# Tuning a minibinder against a Streptomyces peptidase inhibitor

The target is a peptidase inhibitor from Streptomyces: MRFTRIAVVASTLALAGGGMVATAGSAQAAKSDCPKTYLCSWAVPSFVGTPGKVAGNNSNLRQYTKFANSRSMYNNGTSCSVRVWSGTYQTGSSVVFKIGYQLSETKNSVLKNGAGSNRWC

The starting binder: QSVSSLLGGGSDRYDPRARRYLRRQARRIPRMSARELRRFISTFLRLQLGDDYNAKVAQKVRSMTDEQARAFAEMLL

In silico complex, binder last:
Amino acid sequence: MRFTRIAVVASTLALAGGGMVATAGSAQAAKSDCPKTYLCSWAVPSFVGTPGKVAGNNSNLRQYTKFANSRSMYNNGTSCSVRVWSGTYQTGSSVVFKIGYQLSETKNSVLKNGAGSNRWC
Amino acid sequence: QSVSSLLGGGSDRYDPRARRYLRRQARRIPRMSARELRRFISTFLRLQLGDDYNAKVAQKVRSMTDEQARAFAEMLL
Repeated sequence: MRFTRIAVVASTLALAGGGMVATAGSAQAAKSDCPKTYLCSWAVPSFVGTPGKVAGNNSNLRQYTKFANSRSMYNNGTSCSVRVWSGTYQTGSSVVFKIGYQLSETKNSVLKNGAGSNRWC
Repeated sequence: QSVSSLLGGGSDRYDPRARRYLRRQARRIPRMSARELRRFISTFLRLQLGDDYNAKVAQKVRSMTDEQARAFAEMLL
């Protein structure tokens, strides 16, 4: 059926830049809610639901519930990596998210207690 | 085996109501059918996401395969 090919192509095109998410199929659609040039974070694993989103450098991500309680995170930046610290004002441990990097679960990372700040490049 | 030993460190960041619900269900999760898993996931997400729970999330949970529902429920632990 032609609808099946159109739906598959649309789904494939929506996922082409992000690759396969190994866990839930809903994770691919939720990642499409993260605009280009944004860092996005979810309060559950695997990118489910509407993300919190930030642009630019942020000294206090903990003011945003989805970053303070992050369980998954996605760099949809187009130009450079983003460094994310566990603490505010670039304190605590940090991890670098390369362009397009998808962290489906924060609990086994330096962000296990949420994200406090970020800086691009 | 206590419920606390079944839950990973990430569960401390859940909404208290969502965490309580997860604690009540944790021992049952391995024996849940796929339909039971989807119902469990839907209820958990309503509690955890609050106002961010919407028709799009509900549709995604309904569309989970049996393997996807199992994997997601285990990640919540």

All structures and binding verdicts here are predictions, untested by experiment.

## Helices 3 and 4

Problem 1. What does Leu45→Val do in binder helix 3?

Solution. It is predicted to impair binding severely, so the starting design remains the reference, the best design so far. Leu45 rests against target Val44, and the shorter valine may not reach; the variant has no reliable pose.

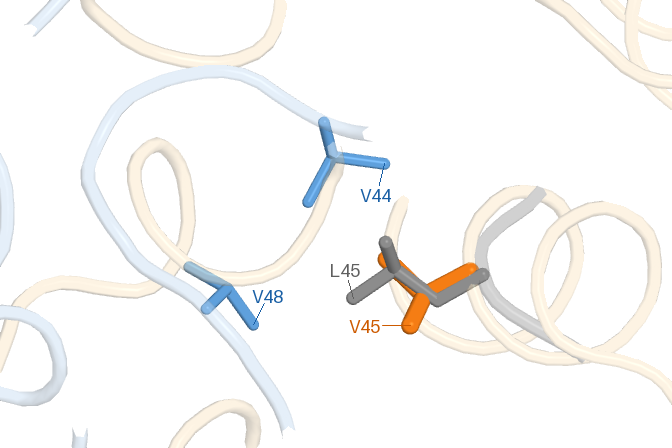
Leu45→Val overlaid on the reference pose near target Val44 and Val48, with the old side chain gray, the new orange and the target blue. The close-ups each come from a single predicted structure, whose polar contacts are dashed; only those that persist from model to model count as bonds in the text.

Problem 2. How do Gln48→His in helix 3 and Lys56→Met in helix 4 fare?

Solution. They underperform badly in silico, with no dependable placement. Gln48 hydrogen-bonds to the backbone of target Ala43, and Lys56 forms a salt bridge with target Asp33. Methionine cannot supply that charge, though either mutation could be responsible.

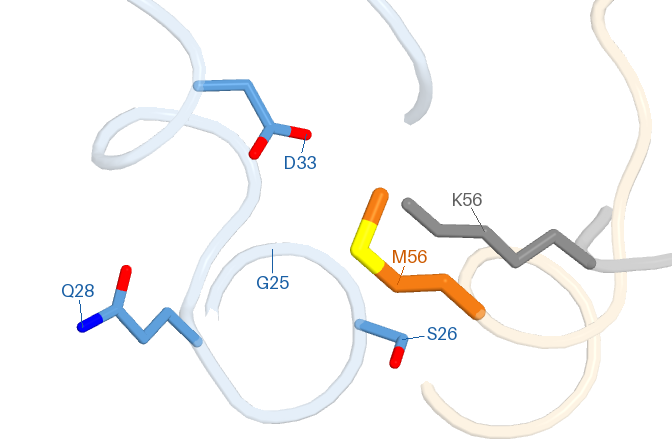
Lys56→Met near target Ser26 and Asp33.

Problem 3. What about Lys56→Arg and Lys60→Arg, both in helix 4?

Solution. The pair is expected to enhance affinity greatly and enters the reference. Arg56 keeps the bridge to target Asp33. Lys60 lay against target Ser26, whereas Arg60 hydrogen-bonds to the backbone of target Ser46 and Phe47. Arginine's several donors plausibly suit this loop, outweighing a lost bond between binder Leu77 and target Lys107.

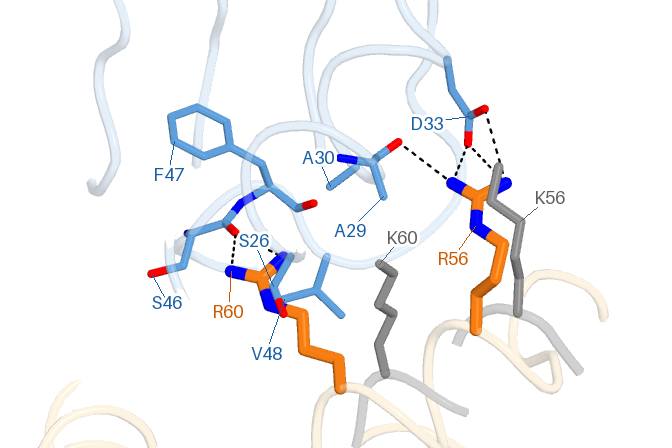
Lys56→Arg and Lys60→Arg with target Asp33, Ser46 and Phe47.

## Helices 3 to 5 and a connecting loop

Problem 4. What follows from Phe44→Tyr in helix 3 with Gln68→Ile in helix 5?

Solution. The result is a predicted loss. Either ring only grazes target Val44, and neither residue at 68 makes a lasting contact. The binder shifts and its Tyr14 loses a hydrogen bond to target Arg71, for no evident local reason.

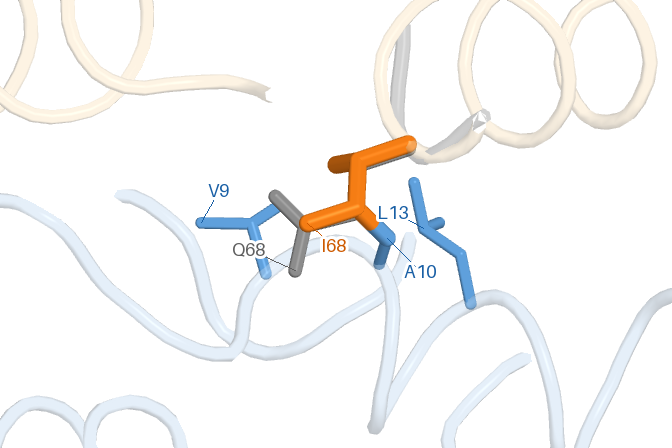
Gln68→Ile near target Val9, Ala10 and Leu13, with the old binder overlaid on the new pose.

Problem 5. How does Arg60→Ala alone compare?

Solution. By the model, it is far less likely to bind, and no convincing pose emerges. A methyl group cannot hydrogen-bond to target Ser46 and Phe47, which suggests that arginine anchors helix 4.

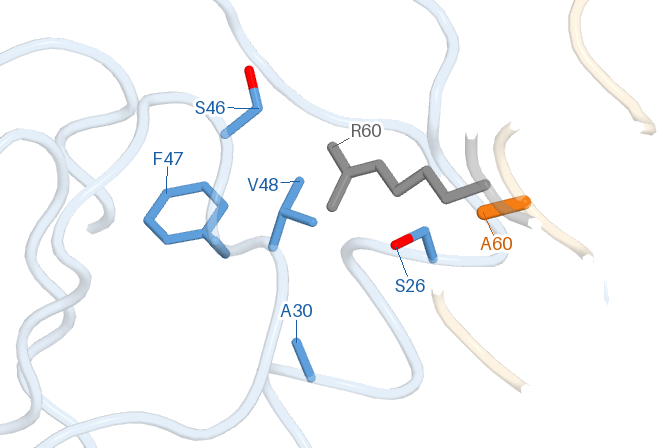
Arg60→Ala beside target Ser46 and Phe47.

Problem 6. What does Gln68→Leu do by itself?

Solution. It is expected to reduce affinity. Neither side chain engages the target consistently, so the contacts leave this unexplained.

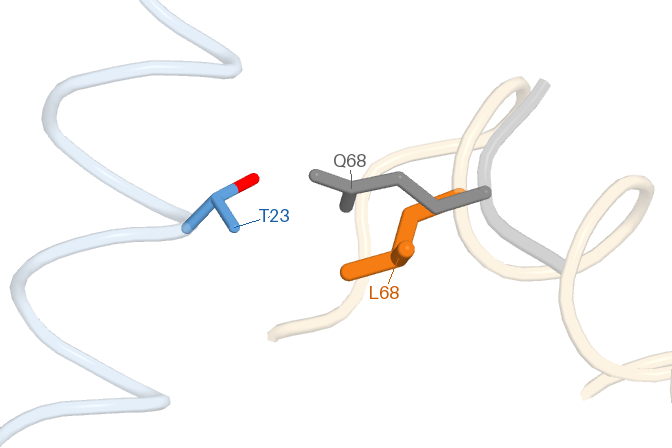
Gln68→Leu near target Thr23.

Problem 7. What happens with Leu49→Ala in helix 3 and Leu76→Ala in helix 5?

Solution. The predicted loss is large. Leu49 lies against target Val44 and Leu76 against target Pro45. Trimming both probably uncovers this nonpolar patch, though the variant cannot be placed reliably.

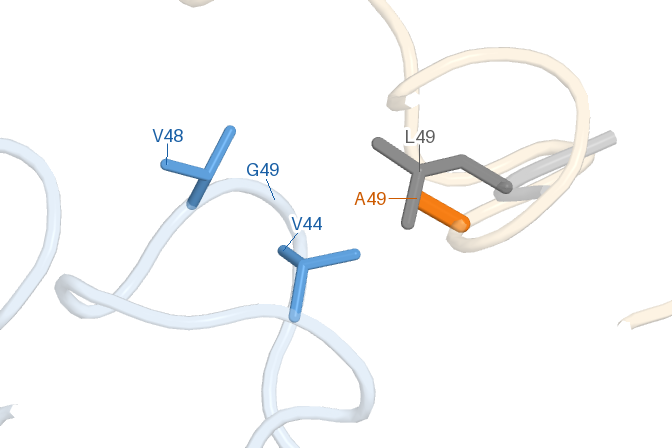
Leu49→Ala overlaid on the reference pose by target Val44 and Val48.

Problem 8. And Asp52→Met in the loop after helix 3, with Phe72→His in helix 5?

Solution. Together they are predicted to impair binding sharply, leaving the pose uncertain. Asp52 pairs with the charge of target Lys66, while Phe72 covers target Ser46 and Val48. Removing the charge, making the ring more polar, or both may be the cause.

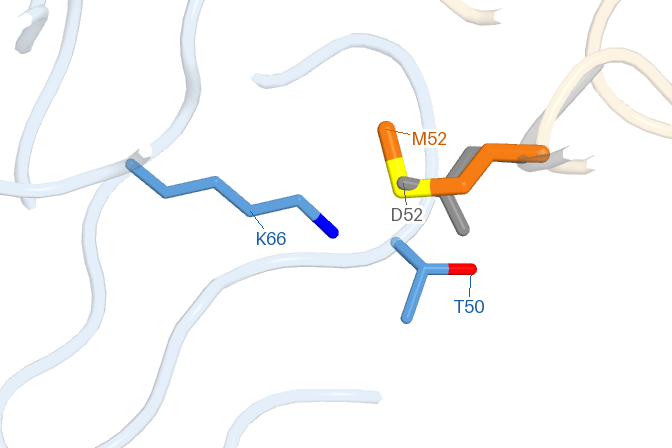
Asp52→Met overlaid on the reference pose by target Thr50 and Lys66.

## Helix 1 and the wider interface

Problem 9. What comes of Gly10→Ala in helix 1 and Gln25→Asn in helix 2?

Solution. This variant strongly outperforms in silico and becomes the reference. Gly10 hardly reaches target Arg71, whereas Ala10 nestles against target Arg71 and Lys107. Position 25 has no stable contact either way. Alanine's added packing and preference for helices offer a likely explanation, but the trial does not separate the mutations.

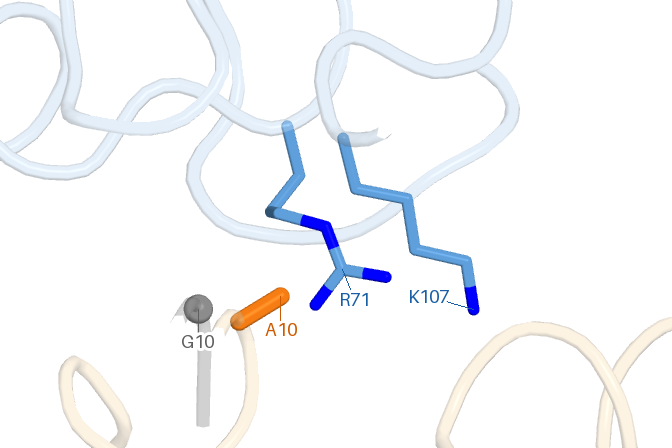
Gly10→Ala with target Arg71 and Lys107.

Problem 10. What if Ala10→Gly and Arg60→Lys restore two starting residues?

Solution. A large predicted loss follows. Gly10 merely brushes target Lys112 and Asn113. Lys60 touches target Val48 but lacks arginine's backbone bonds, which in this reference reach target Gly25 as well as Ser46 and Phe47. The binder moves, and its Leu49 leaves target Val44. Either reversal may contribute.

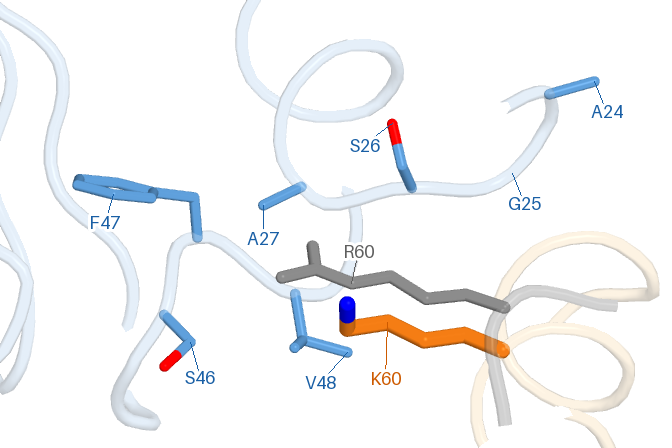
Arg60→Lys among target Gly25, Ser46, Phe47 and Val48.

Problem 11. How does helix 5 respond to Phe72→Trp?

Solution. The design is much less likely to bind, by the model. Phe72 sits against target Pro45, Ser46 and Val48; tryptophan trades Ser46 for Val44 and hydrogen-bonds to the Pro45 backbone. Its bulk may explain an accompanying shift, in which binder Leu49, Asp52 and Met75 lose contacts with target Val44, Thr50 and Arg71, respectively.

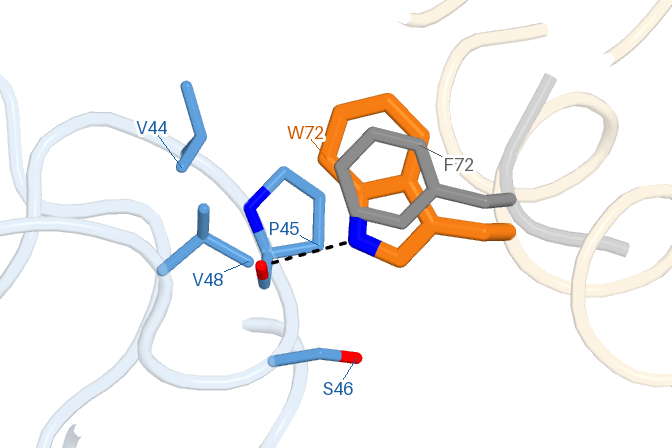
Phe72→Trp with target Val44, Pro45 and Val48.

Problem 12. What is the effect of Ala10→Met with Arg60→Asp?

Solution. They are expected to reduce affinity greatly, and no trustworthy pose results. Methionine may crowd target Arg71 and Lys107, where alanine fits. Aspartate is short and cannot donate arginine's hydrogen bonds to the target backbone.

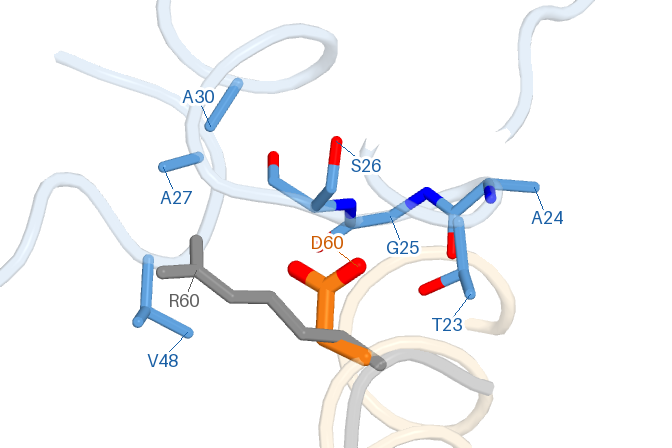
Arg60→Asp overlaid on the reference pose near target Gly25, Ser26 and Val48.

Problem 13. How about Asp15→Leu, in the loop after helix 1, with Arg60→Lys?

Solution. This pair underperforms by a wide margin in silico. Position 15 makes no persistent contact in either form. Lys60 touches target Ser26 and Val48 without the backbone bonds, and binder Arg13 moves against the similarly charged target Arg71. Positive charge alone at 60 again seems insufficient, although Leu15 may share the blame.

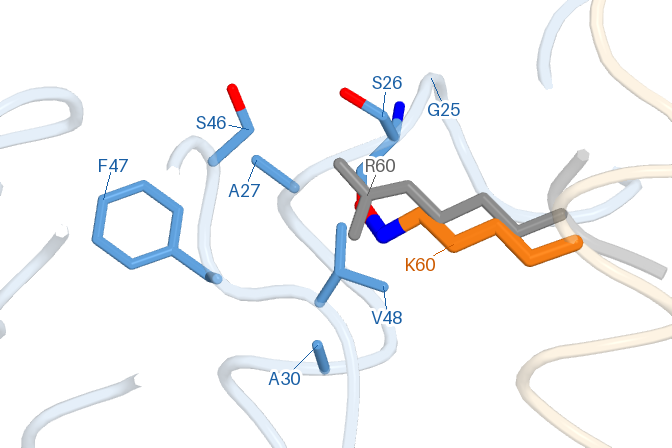
Arg60→Lys near target Ser26, Ser46 and Val48.

Problem 14. Where do Tyr14→Ala, in that same loop, and Arg60→Met lead?

Solution. They bring a steep predicted loss and no settled pose. Alanine lacks the ring and hydroxyl with which Tyr14 meets target Arg71. Methionine is long but cannot replace arginine's bonds to the target backbone. Either deficit could matter.

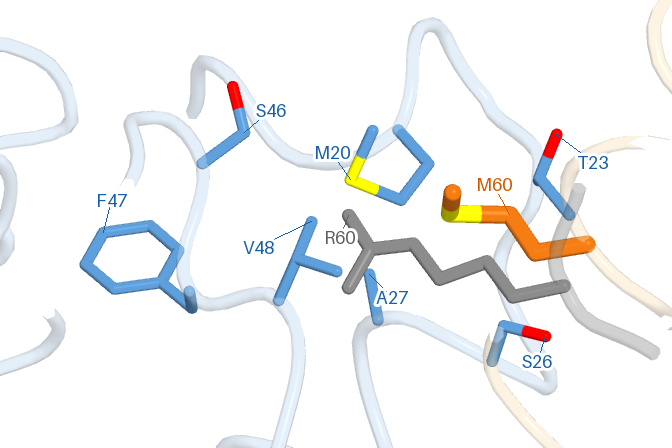
Arg60→Met near target Ser26, Ser46 and Phe47.

Problem 15. What do Arg13→Phe in helix 1 and Glu74→Ala in helix 5 yield?

Solution. They are predicted to impair binding heavily. Arg13 touches target Asn69 and Asn113 and bonds to the backbone of target Lys112. Phe13 loses that bond, but touches more residues and bonds through its own backbone to target Asn69. Position 74 only skims target Lys107 either way. Binder Leu49 loses target Val44, so broader local contact may carry a cost elsewhere.

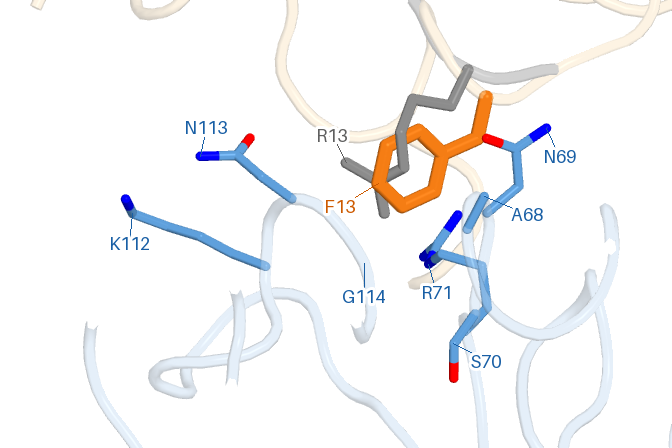
Arg13→Phe among target Asn69, Arg71, Lys112 and Asn113.

## Around the target's Val44–Val48 loop

Problem 16. How do Leu45→Met and Arg60→Val compare with the reference?

Solution. The model finds them far less likely to bind and gives no secure placement. Flexible methionine may fit target Val44 less well than leucine, and valine's side chain cannot hydrogen-bond to the target backbone. Their separate effects are unknown.

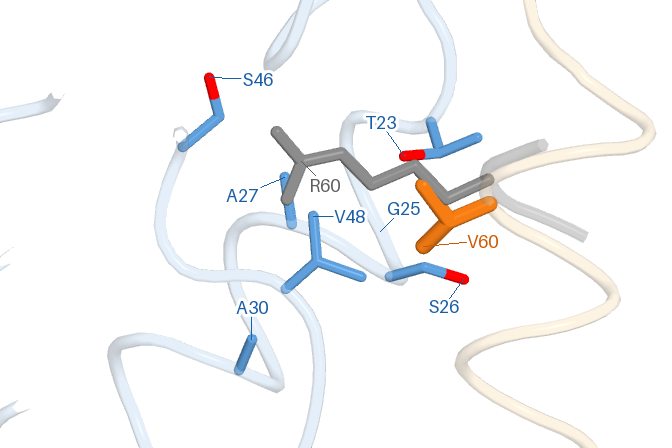
Arg60→Val near target Gly25, Ser26 and Ser46.

Problem 17. What does Phe72→Tyr do?

Solution. It gives a predicted gain and joins the reference. The ring stays against target Pro45 and Val48, gives up Ser46, and adds a hydrogen bond to the Pro45 backbone. Binder Leu49 gains target Val48, and binder Asp52 gains a backbone bond with target Thr50 and packing against Lys66, though binder Arg60 leaves target Ala27. Tryptophan also bonds to target Pro45, so tyrosine's advantage probably lies in doing so without displacing the binder.

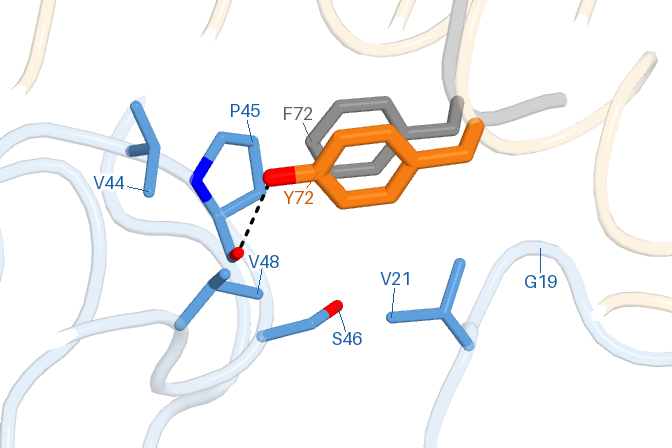
Phe72→Tyr with target Pro45, Ser46 and Val48.

Problem 18. What about Met64→Ile, in the loop before helix 5, with Tyr72→Leu?

Solution. The combination is expected to reduce affinity drastically, with no clear pose. Met64 has no regular target partner, while leucine at 72 lacks the ring and hydroxyl that meet target Pro45. That makes position 72 the likelier cause, without excluding Ile64.

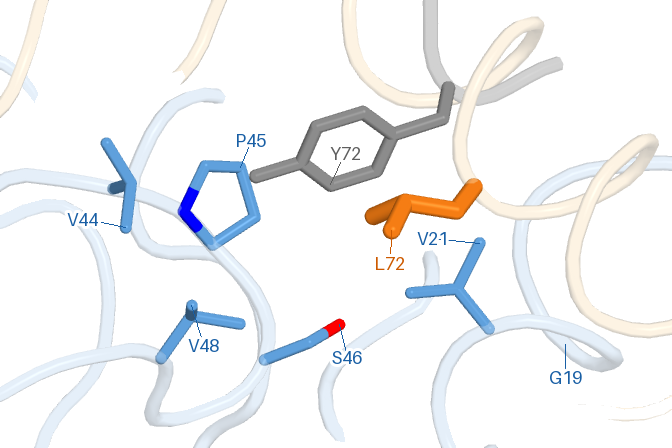
Tyr72→Leu beside target Pro45 and Val48.

## The whole interface

The best design carries Gly10→Ala, Gln25→Asn, Lys56→Arg, Lys60→Arg and Phe72→Tyr, and far outperforms the start in silico.

Its sequence: QSVSSLLGGASDRYDPRARRYLRRNARRIPRMSARELRRFISTFLRLQLGDDYNARVAQRVRSMTDEQARAYAEMLL

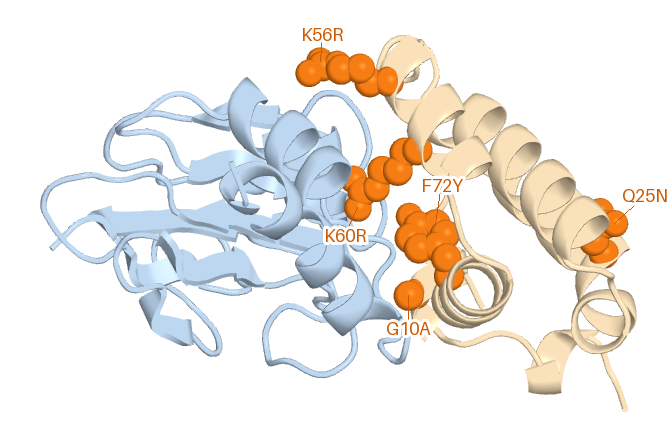
The final complex, with the target pale blue, the binder pale orange and the mutated side chains as orange spheres.

The predictions favor a binder that covers the nonpolar side chains of the target's Ala43–Val48 stretch while hydrogen-bonding to its backbone. Binder Leu45, Leu49, Val57, Met75 and Leu76 supply the cover, and Gln48, Arg60 and Tyr72 supply the bonds. Single mutations support leucine at 45, arginine at 60 and tyrosine at 72 most directly.

Around this core, the favored design pairs an acid at 52 with target Lys66 and a base at 56 with target Asp33. It also sets a small Ala10 and a hydrogen-bonding Tyr14 against target Arg71, and Arg13 against target Asn113. These preferences are less certain because they come from paired mutations.

The predictions argue against shortening the interface leucines, replacing Arg60 even with lysine, enlarging position 72 to tryptophan, or putting leucine or isoleucine at 68. They tend to favor a new contact when the rest of the binder stays seated, particularly Leu49 on target Val44.